Target, a DnaA N-terminal domain-containing protein from Metabacillus (possibly a single domain of it): MFRGGNLVHNTLQDDIFEAIKSEISPKAFKTWFSGANIALNEEKLIIVTAENEFASDWIKQHYSSLIKTTAEKILYKEVEVKIISKNDEEVSNTISSLL

Starting binder, a nanobody (VHH): QVQLVESGGGVVQPGRSLRLSCAASGSGIYVYVMGWYRQAPGKQRELVASIRRKGTSANYADSVKGRFTISRDNSKNTMYLQMNSLKPEDTAVYYCYAKLYIILGEDTAIEAEYWGQGTQVTVSS

The predicted pose of the binder on its target:
């Protein structure tokens, strides 16, 4: 969603995080999503990169459905969600392919 | 409240095998690194092997590579050290070590480290 004036563009990440913030407490968001980022790969795969392995497992267990539903609303299509951590070998390979 | 309990130590002849176990007990814990350290009399405690919760990231001291294998069962918060081809130089107290998160609610977790009390391994003819 773009705002008037076009000085600030929301990214997909911004939109998903705002929706998540409306569903969970500020303290929970700070605990689990600090340092996290969200990217779209090949128009259909949402990759959530959490700060560490513990956060990624927690997000996977408790917030995968919320992320999926939110992203599908924003993109108007079905997506898959993959949740990884910053120090994962898979993260390194995935980030390289996206750049 | 959180405890690391080692088992499996003993006295064996050179060339034989032992399997050590370490279980991390406590409710609401997420154990992300476990390891074995050892200390012989008059020597500094040294890392033997460590293993992360996920992936293939196992590390070994040069002196045990090819002879020792570390593994873990995350459903039981337990790790194992298979010690093959034991030598007199392997004689030491073996300590379990863990880094973990203690989950205190839906929005709070704290990081902590724990050590076990140690289990004796003696290799002598």

The site is mostly helical. The target offers the aromatic side chains Trp32, Phe54 and Trp58, the acidic Glu53 and Asp57, and a stretch bearing Lys27, Ala28 and Thr31. Residues are numbered sequentially along each chain, not by an antibody scheme. All structures and binding effects here are computed, and none has been measured in a laboratory.

## Variant 1: Y101F

Problem: With the starting nanobody as the working design, what does Y101F in CDR3 do?

Solution: It is predicted to leave binding about the same. Both Tyr101 and Phe101 rest against the target's Phe54, which suggests that the hydroxyl adds little. The mutation is not kept.

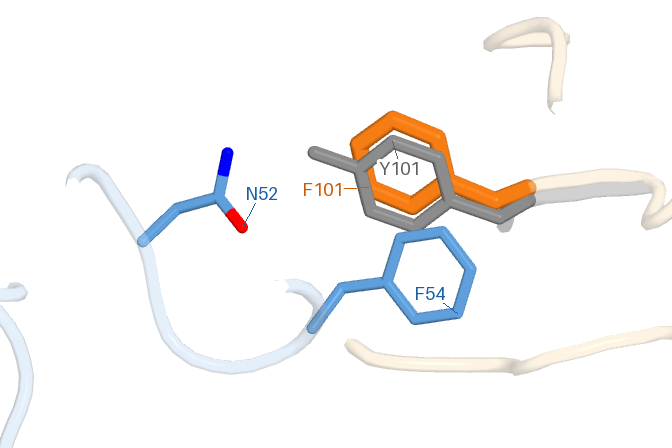
Y101F beside target Asn52 and Phe54, with the old binder laid onto the new pose, the old side chain gray, the new one orange and target residues blue. Each close-up shows one of several predicted models, with close polar atoms joined by dashes; the description keeps to bonds found in a majority of the models.

## Variant 2: R53V/K54R

Problem: How does the CDR2 pair R53V/K54R fare?

Solution: It ranks about level with the working design, which stays. The pose shifts, and the binder's Val53 and Tyr30 settle against target Glu53, which Arg53 only grazes. Arg54 retains the salt bridge of Lys54 to target Asp57, adds another to Asp88, and hydrogen-bonds to Ser56 instead of Glu53. The added contacts bring no evident net gain.

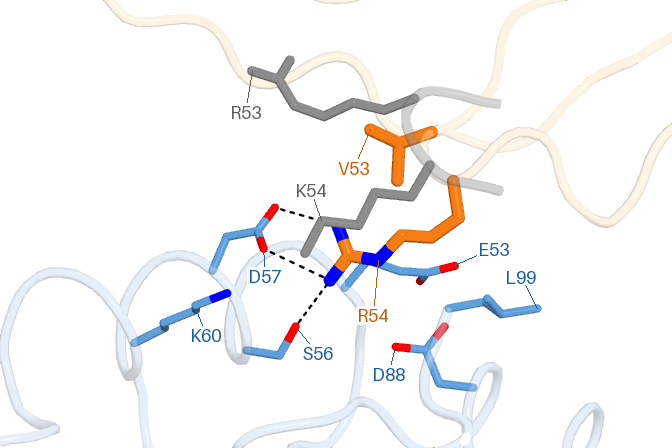
R53V/K54R with target Glu53, Ser56, Asp57, Lys60 and Asp88.

## Variant 3: E106P/T108S

Problem: What follows from E106P/T108S in CDR3?

Solution: Predicted binding is essentially unchanged, and the pair is set aside. Although the pose moves, Pro106 preserves the backbone hydrogen bond that Glu106 makes to target Trp32. Ser108 only brushes target Lys27 and Thr31, so the hydrogen bond from Thr108 to Lys27 seems dispensable in this setting.

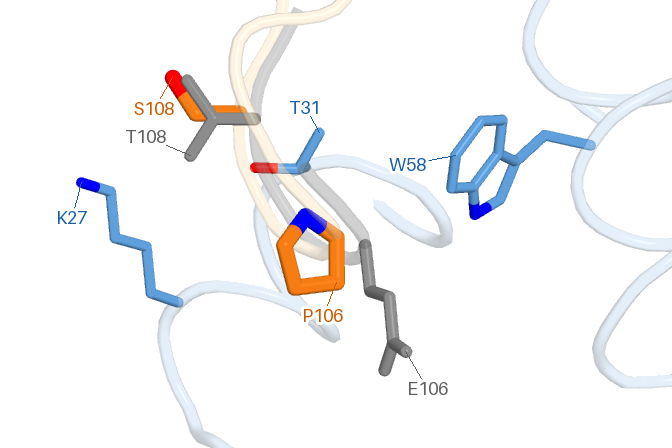
E106P/T108S near target Lys27, Thr31 and Trp58, with the old binder laid onto the new pose.

## Variant 4: D107N/T108W

Problem: What happens when CDR3 takes D107N/T108W?

Solution: This variant ranks far worse and cannot be placed reliably on the target. In the working design, Asp107 lies against target Lys27 and Ala28 and makes a backbone hydrogen bond to Thr31, while Thr108 bonds to Lys27. Removing a negative charge near that lysine may hurt, as may the bulk of tryptophan.

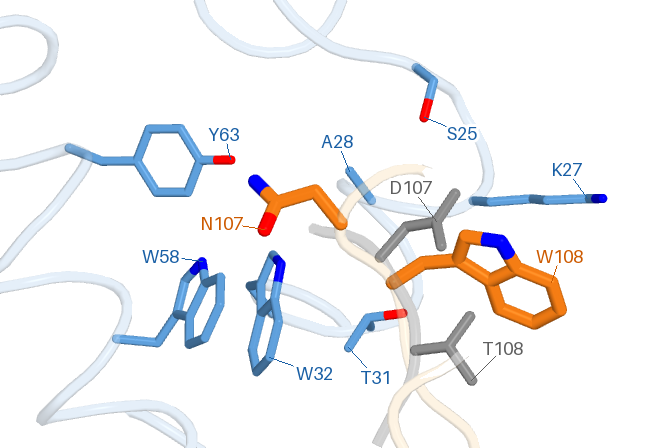
D107N/T108W among target Lys27, Ala28, Thr31 and Trp32.

## Variant 5: Y30I/Y101S

Problem: How does Y30I/Y101S, replacing tyrosines in CDR1 and CDR3, affect the design?

Solution: It is predicted to weaken binding greatly, and the pose becomes uncertain. Both original tyrosines touch the target's Phe54, and Tyr30 also hydrogen-bonds to its Asp57. Stripping two rings from around Phe54 is a plausible cause, though the share of each is unknown.

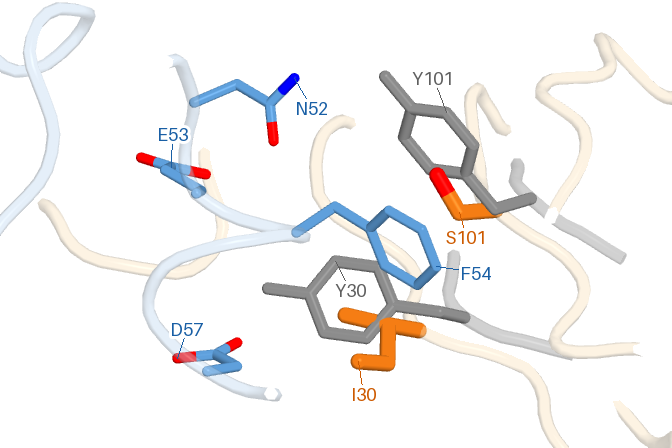
Y30I/Y101S with target Asn52, Glu53, Phe54 and Asp57.

## Variant 6: Y30Q/T108G

Problem: Where does Y30Q/T108G, in CDR1 and CDR3, rank?

Solution: It ranks far worse, with no dependable pose. Glutamine can form hydrogen bonds but lacks the ring that Tyr30 lays against target Phe54. Glycine removes the hydroxyl that reaches target Lys27 and may loosen the loop. Either mutation could be responsible.

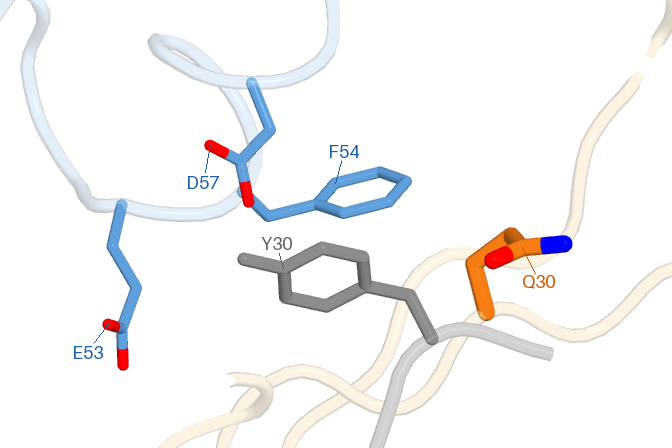
Y30Q with target Glu53, Phe54 and Asp57.

## Variant 7: K54R/Y101R

Problem: What is the effect of K54R/Y101R, which puts arginines in CDR2 and CDR3?

Solution: The pair is predicted to diminish binding sharply, and its contacts cannot be trusted. Because K54R is tolerated in variant 2, suspicion falls on Y101R, which sets a charge where an aromatic ring meets the target's nonpolar Phe54.

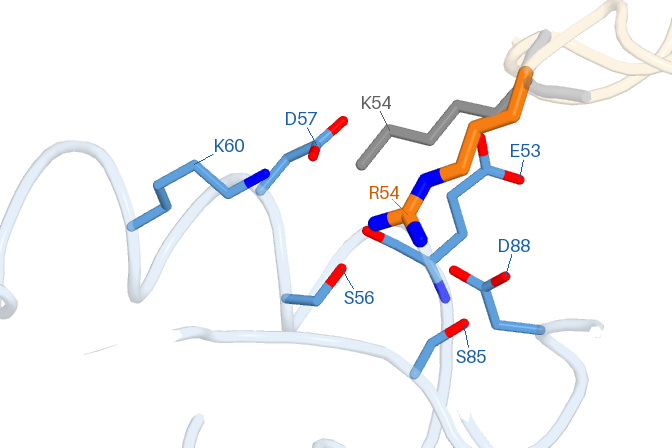
K54R near target Glu53, Ser56, Asp57 and Lys60, with the variant laid onto the earlier design's pose.

## Variant 8: R53A/I103V

Problem: How does the design respond to R53A/I103V in CDR2 and CDR3?

Solution: It ranks much worse and lacks a well-defined pose. The binder's Ile103 sits against target Phe54 and Trp58, and the shorter valine may fill that space poorly. Arg53 makes only glancing contact and gives way to valine without net loss in variant 2, but a cost from alanine cannot be excluded.

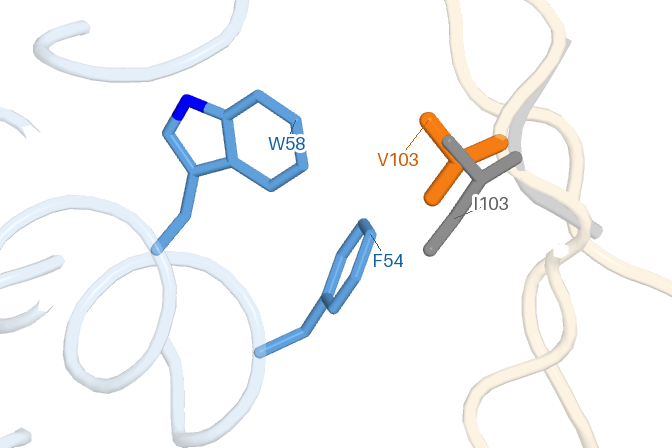
I103V beside target Phe54 and Trp58.

## Variant 9: Y30W/D107E

Problem: What comes of Y30W/D107E, in CDR1 and CDR3?

Solution: Binding is predicted to weaken, and no reliable placement emerges. Aromatic character and charge are conserved, but both side chains grow. Tryptophan lacks the hydroxyl that Tyr30 offers target Asp57, and glutamate may fit less neatly against target Lys27 and Ala28.

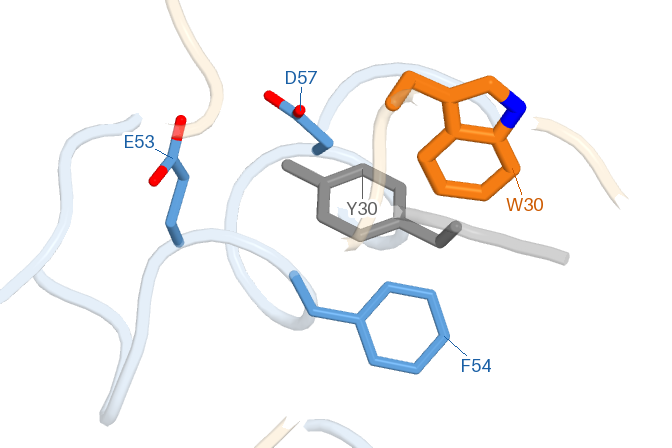
Y30W near target Glu53, Phe54 and Asp57, with the variant laid onto the earlier design's pose.

## Variant 10: Y30F/D107L

Problem: What about Y30F/D107L at the same two positions?

Solution: This pair ranks far worse, leaving the binder's position in doubt. Both mutations remove polar groups, the hydroxyl facing target Asp57 and the carboxylate near target Lys27. Nonpolar replacements may suit these charged neighbours poorly, although the two effects cannot be separated.

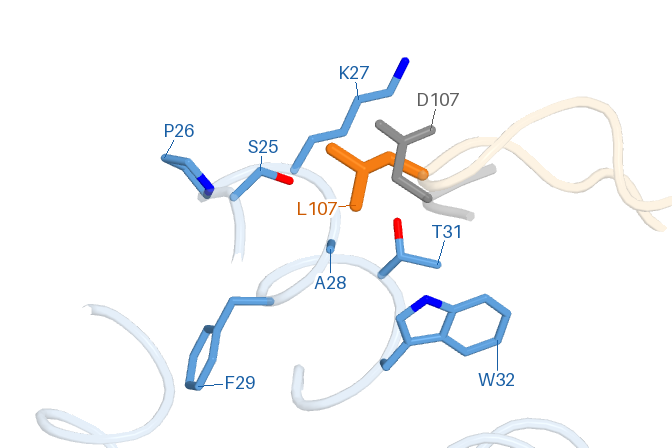
D107L near target Lys27, Ala28, Thr31 and Trp32, with the variant laid onto the earlier design's pose.

## Variant 11: Y101K/T108S

Problem: How does Y101K/T108S in CDR3 compare with the working design?

Solution: It is predicted to diminish binding greatly, and the pose is unresolved. T108S is tolerated in variant 3, so losing the ring against target Phe54 is the likelier cause. That reading also fits the variants with serine or arginine at binder position 101.

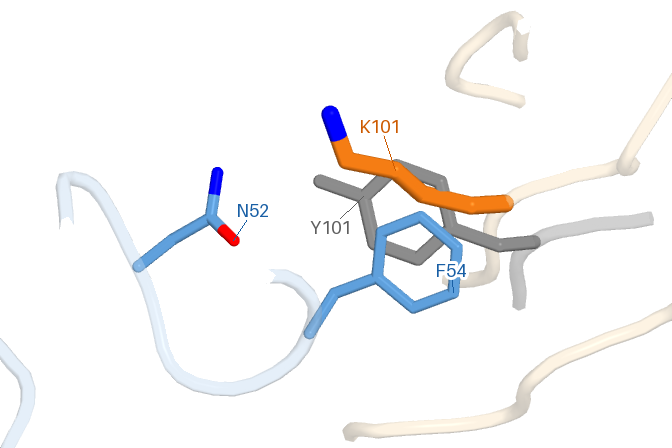
Y101K beside target Asn52 and Phe54.

## Variant 12: Y32S/E106P

Problem: What does Y32S/E106P, in CDR1 and CDR3, do?

Solution: It ranks better and becomes the working design. Neither Tyr32 nor Ser32 of the binder touches the target steadily, and Pro106 keeps the backbone hydrogen bond to the target's Trp32, so the contacts do not explain the gain. Proline may stiffen the loop, but variant 3 also carries it and ranks level, and neither mutation can be credited alone.

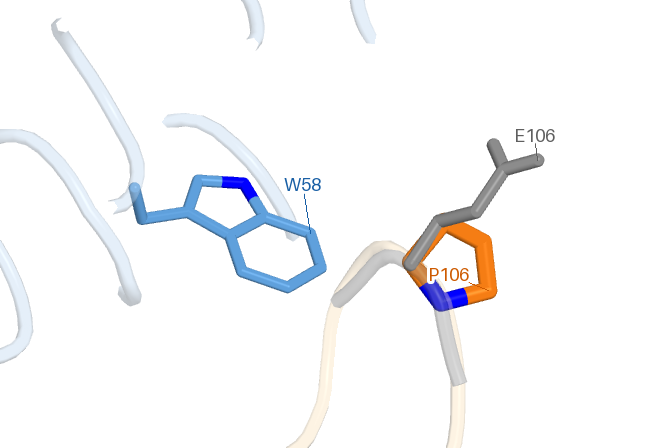
E106P with target Trp58.

## Variant 13: Y30F/P106Y

Problem: How does the new working design take Y30F/P106Y in CDR1 and CDR3?

Solution: The variant ranks worse. Tyr106 retains the backbone bond to target Trp32 and adds contact with Ala28. Phe30 lies against target Glu53, Phe54 and Asp57 but loses the hydrogen bond to Asp57. The missing bond, the loss of proline's rigidity, or both may outweigh the extra packing.

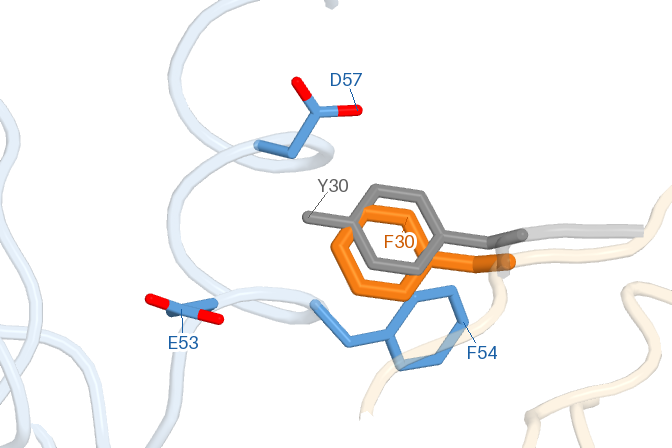
Y30F with target Glu53, Phe54 and Asp57.

## Variant 14: A109Y

Problem: What happens with A109Y alone in CDR3?

Solution: It is predicted to strengthen binding and is carried forward. Ala109 reaches only the target's Phe54, whereas Tyr109 also meets its Thr31 and Trp32. The gain belongs to this one mutation, probably because the ring covers a largely aromatic surface that a methyl group cannot span.

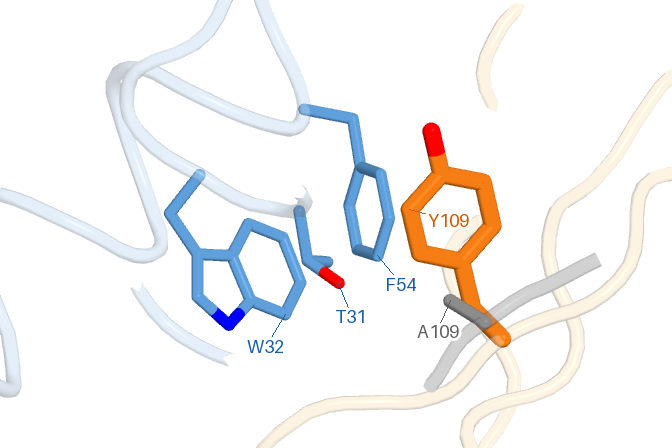
A109Y with target Thr31, Trp32 and Phe54.

## Variant 15: D107W

Problem: What does the single CDR3 mutation D107W do?

Solution: It is predicted to weaken binding severely, so Asp107 stays. Trp107 keeps the contacts with target Lys27, Ala28 and Thr31, but its neighbours lose theirs: Ile103 leaves target Trp58, and Pro106 and Thr108 lose their hydrogen bonds to target Trp32 and Lys27. New contacts from Tyr30 to target Glu53, and from Tyr101 and Tyr109 to target Asn52, do not compensate. The large, uncharged ring seems to disturb how the loop sits.

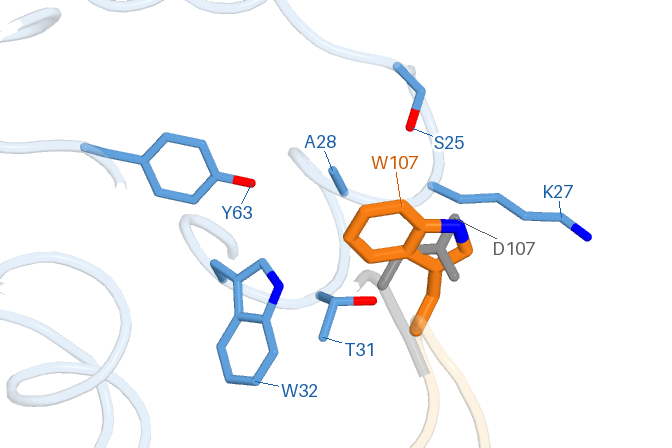
D107W among target Lys27, Ala28, Thr31, Trp32 and Tyr63.

## Variant 16: Y101F/I103L

Problem: How does Y101F/I103L in CDR3 fare?

Solution: It is predicted to boost binding, and both mutations are kept. Leu103 adds target Trp32 to the Phe54 and Trp58 contacts of Ile103, while Phe101 touches target Asn52 as well as Phe54. Pro106 loses its backbone bond to target Trp32, to which Asp107 now hydrogen-bonds. Tyr109 gains a hydrogen bond to target Asn52, and Tyr30 meets target Glu53. Y101F alone is neutral in variant 1, which points toward leucine's shape, though that comparison comes from an earlier design.

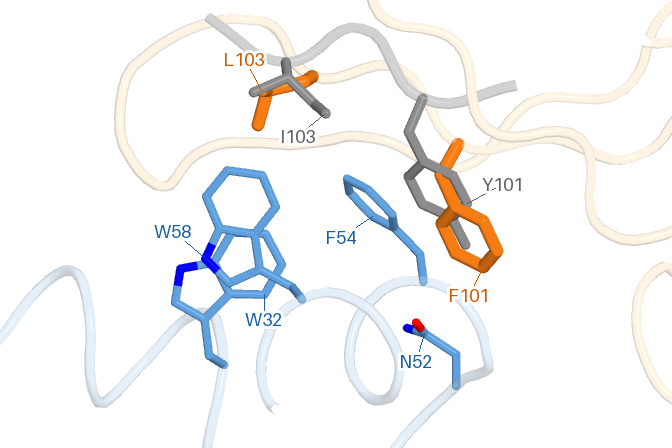
Y101F/I103L with target Trp32, Asn52, Phe54 and Trp58.

## The resulting design

The best design overall carries Y32S/Y101F/I103L/E106P/A109Y. It ranks far better than the start, and its interface is predicted with confidence.

Final sequence: QVQLVESGGGVVQPGRSLRLSCAASGSGIYVSVMGWYRQAPGKQRELVASIRRKGTSANYADSVKGRFTISRDNSKNTMYLQMNSLKPEDTAVYYCYAKLFILLGPDTYIEAEYWGQGTQVTVSS

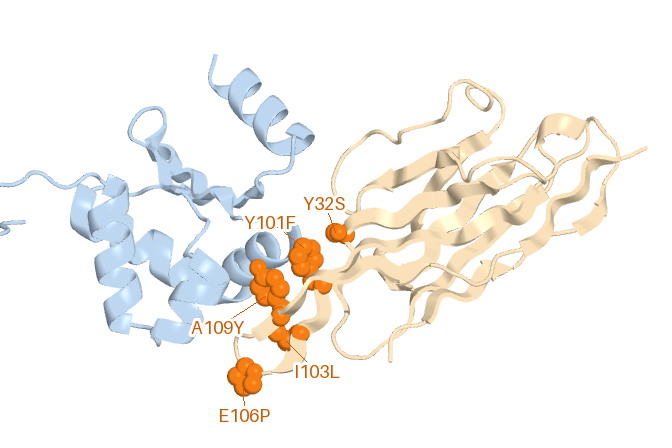
The whole final complex, with the target pale blue, the binder pale orange and the side chains that differ from the start as orange spheres.

## What this target wants

The predictions favor a binder that surrounds the target's Phe54 with rings and nonpolar side chains and extends onto its Trp32 and Trp58. In CDR3 this means phenylalanine or tyrosine at 101, leucine at 103 and tyrosine at 109.

Polar contacts frame that core. The binder's Tyr30 combines packing on target Phe54 with hydrogen bonds to Asp57 and the backbone of Glu53, and every variant replacing it ranks worse, though always with a second mutation. Binder position 107 appears to favor the small, acidic aspartate, and 108 a small hydroxyl side chain near target Lys27. In CDR2, positive charges suit the target's acids: the final model pairs Arg52 with target Glu53 and Lys54 with target Asp57, while Thr56 hydrogen-bonds to target Glu89. The binder's Ser32 and Pro106 are favored as a pair, for unclear reasons.

The clearest thing to avoid in the binder is tryptophan at 107. Less directly, the paired mutations argue against serine or a positive charge at 101, a shorter side chain at 103, and glycine or tryptophan at 108.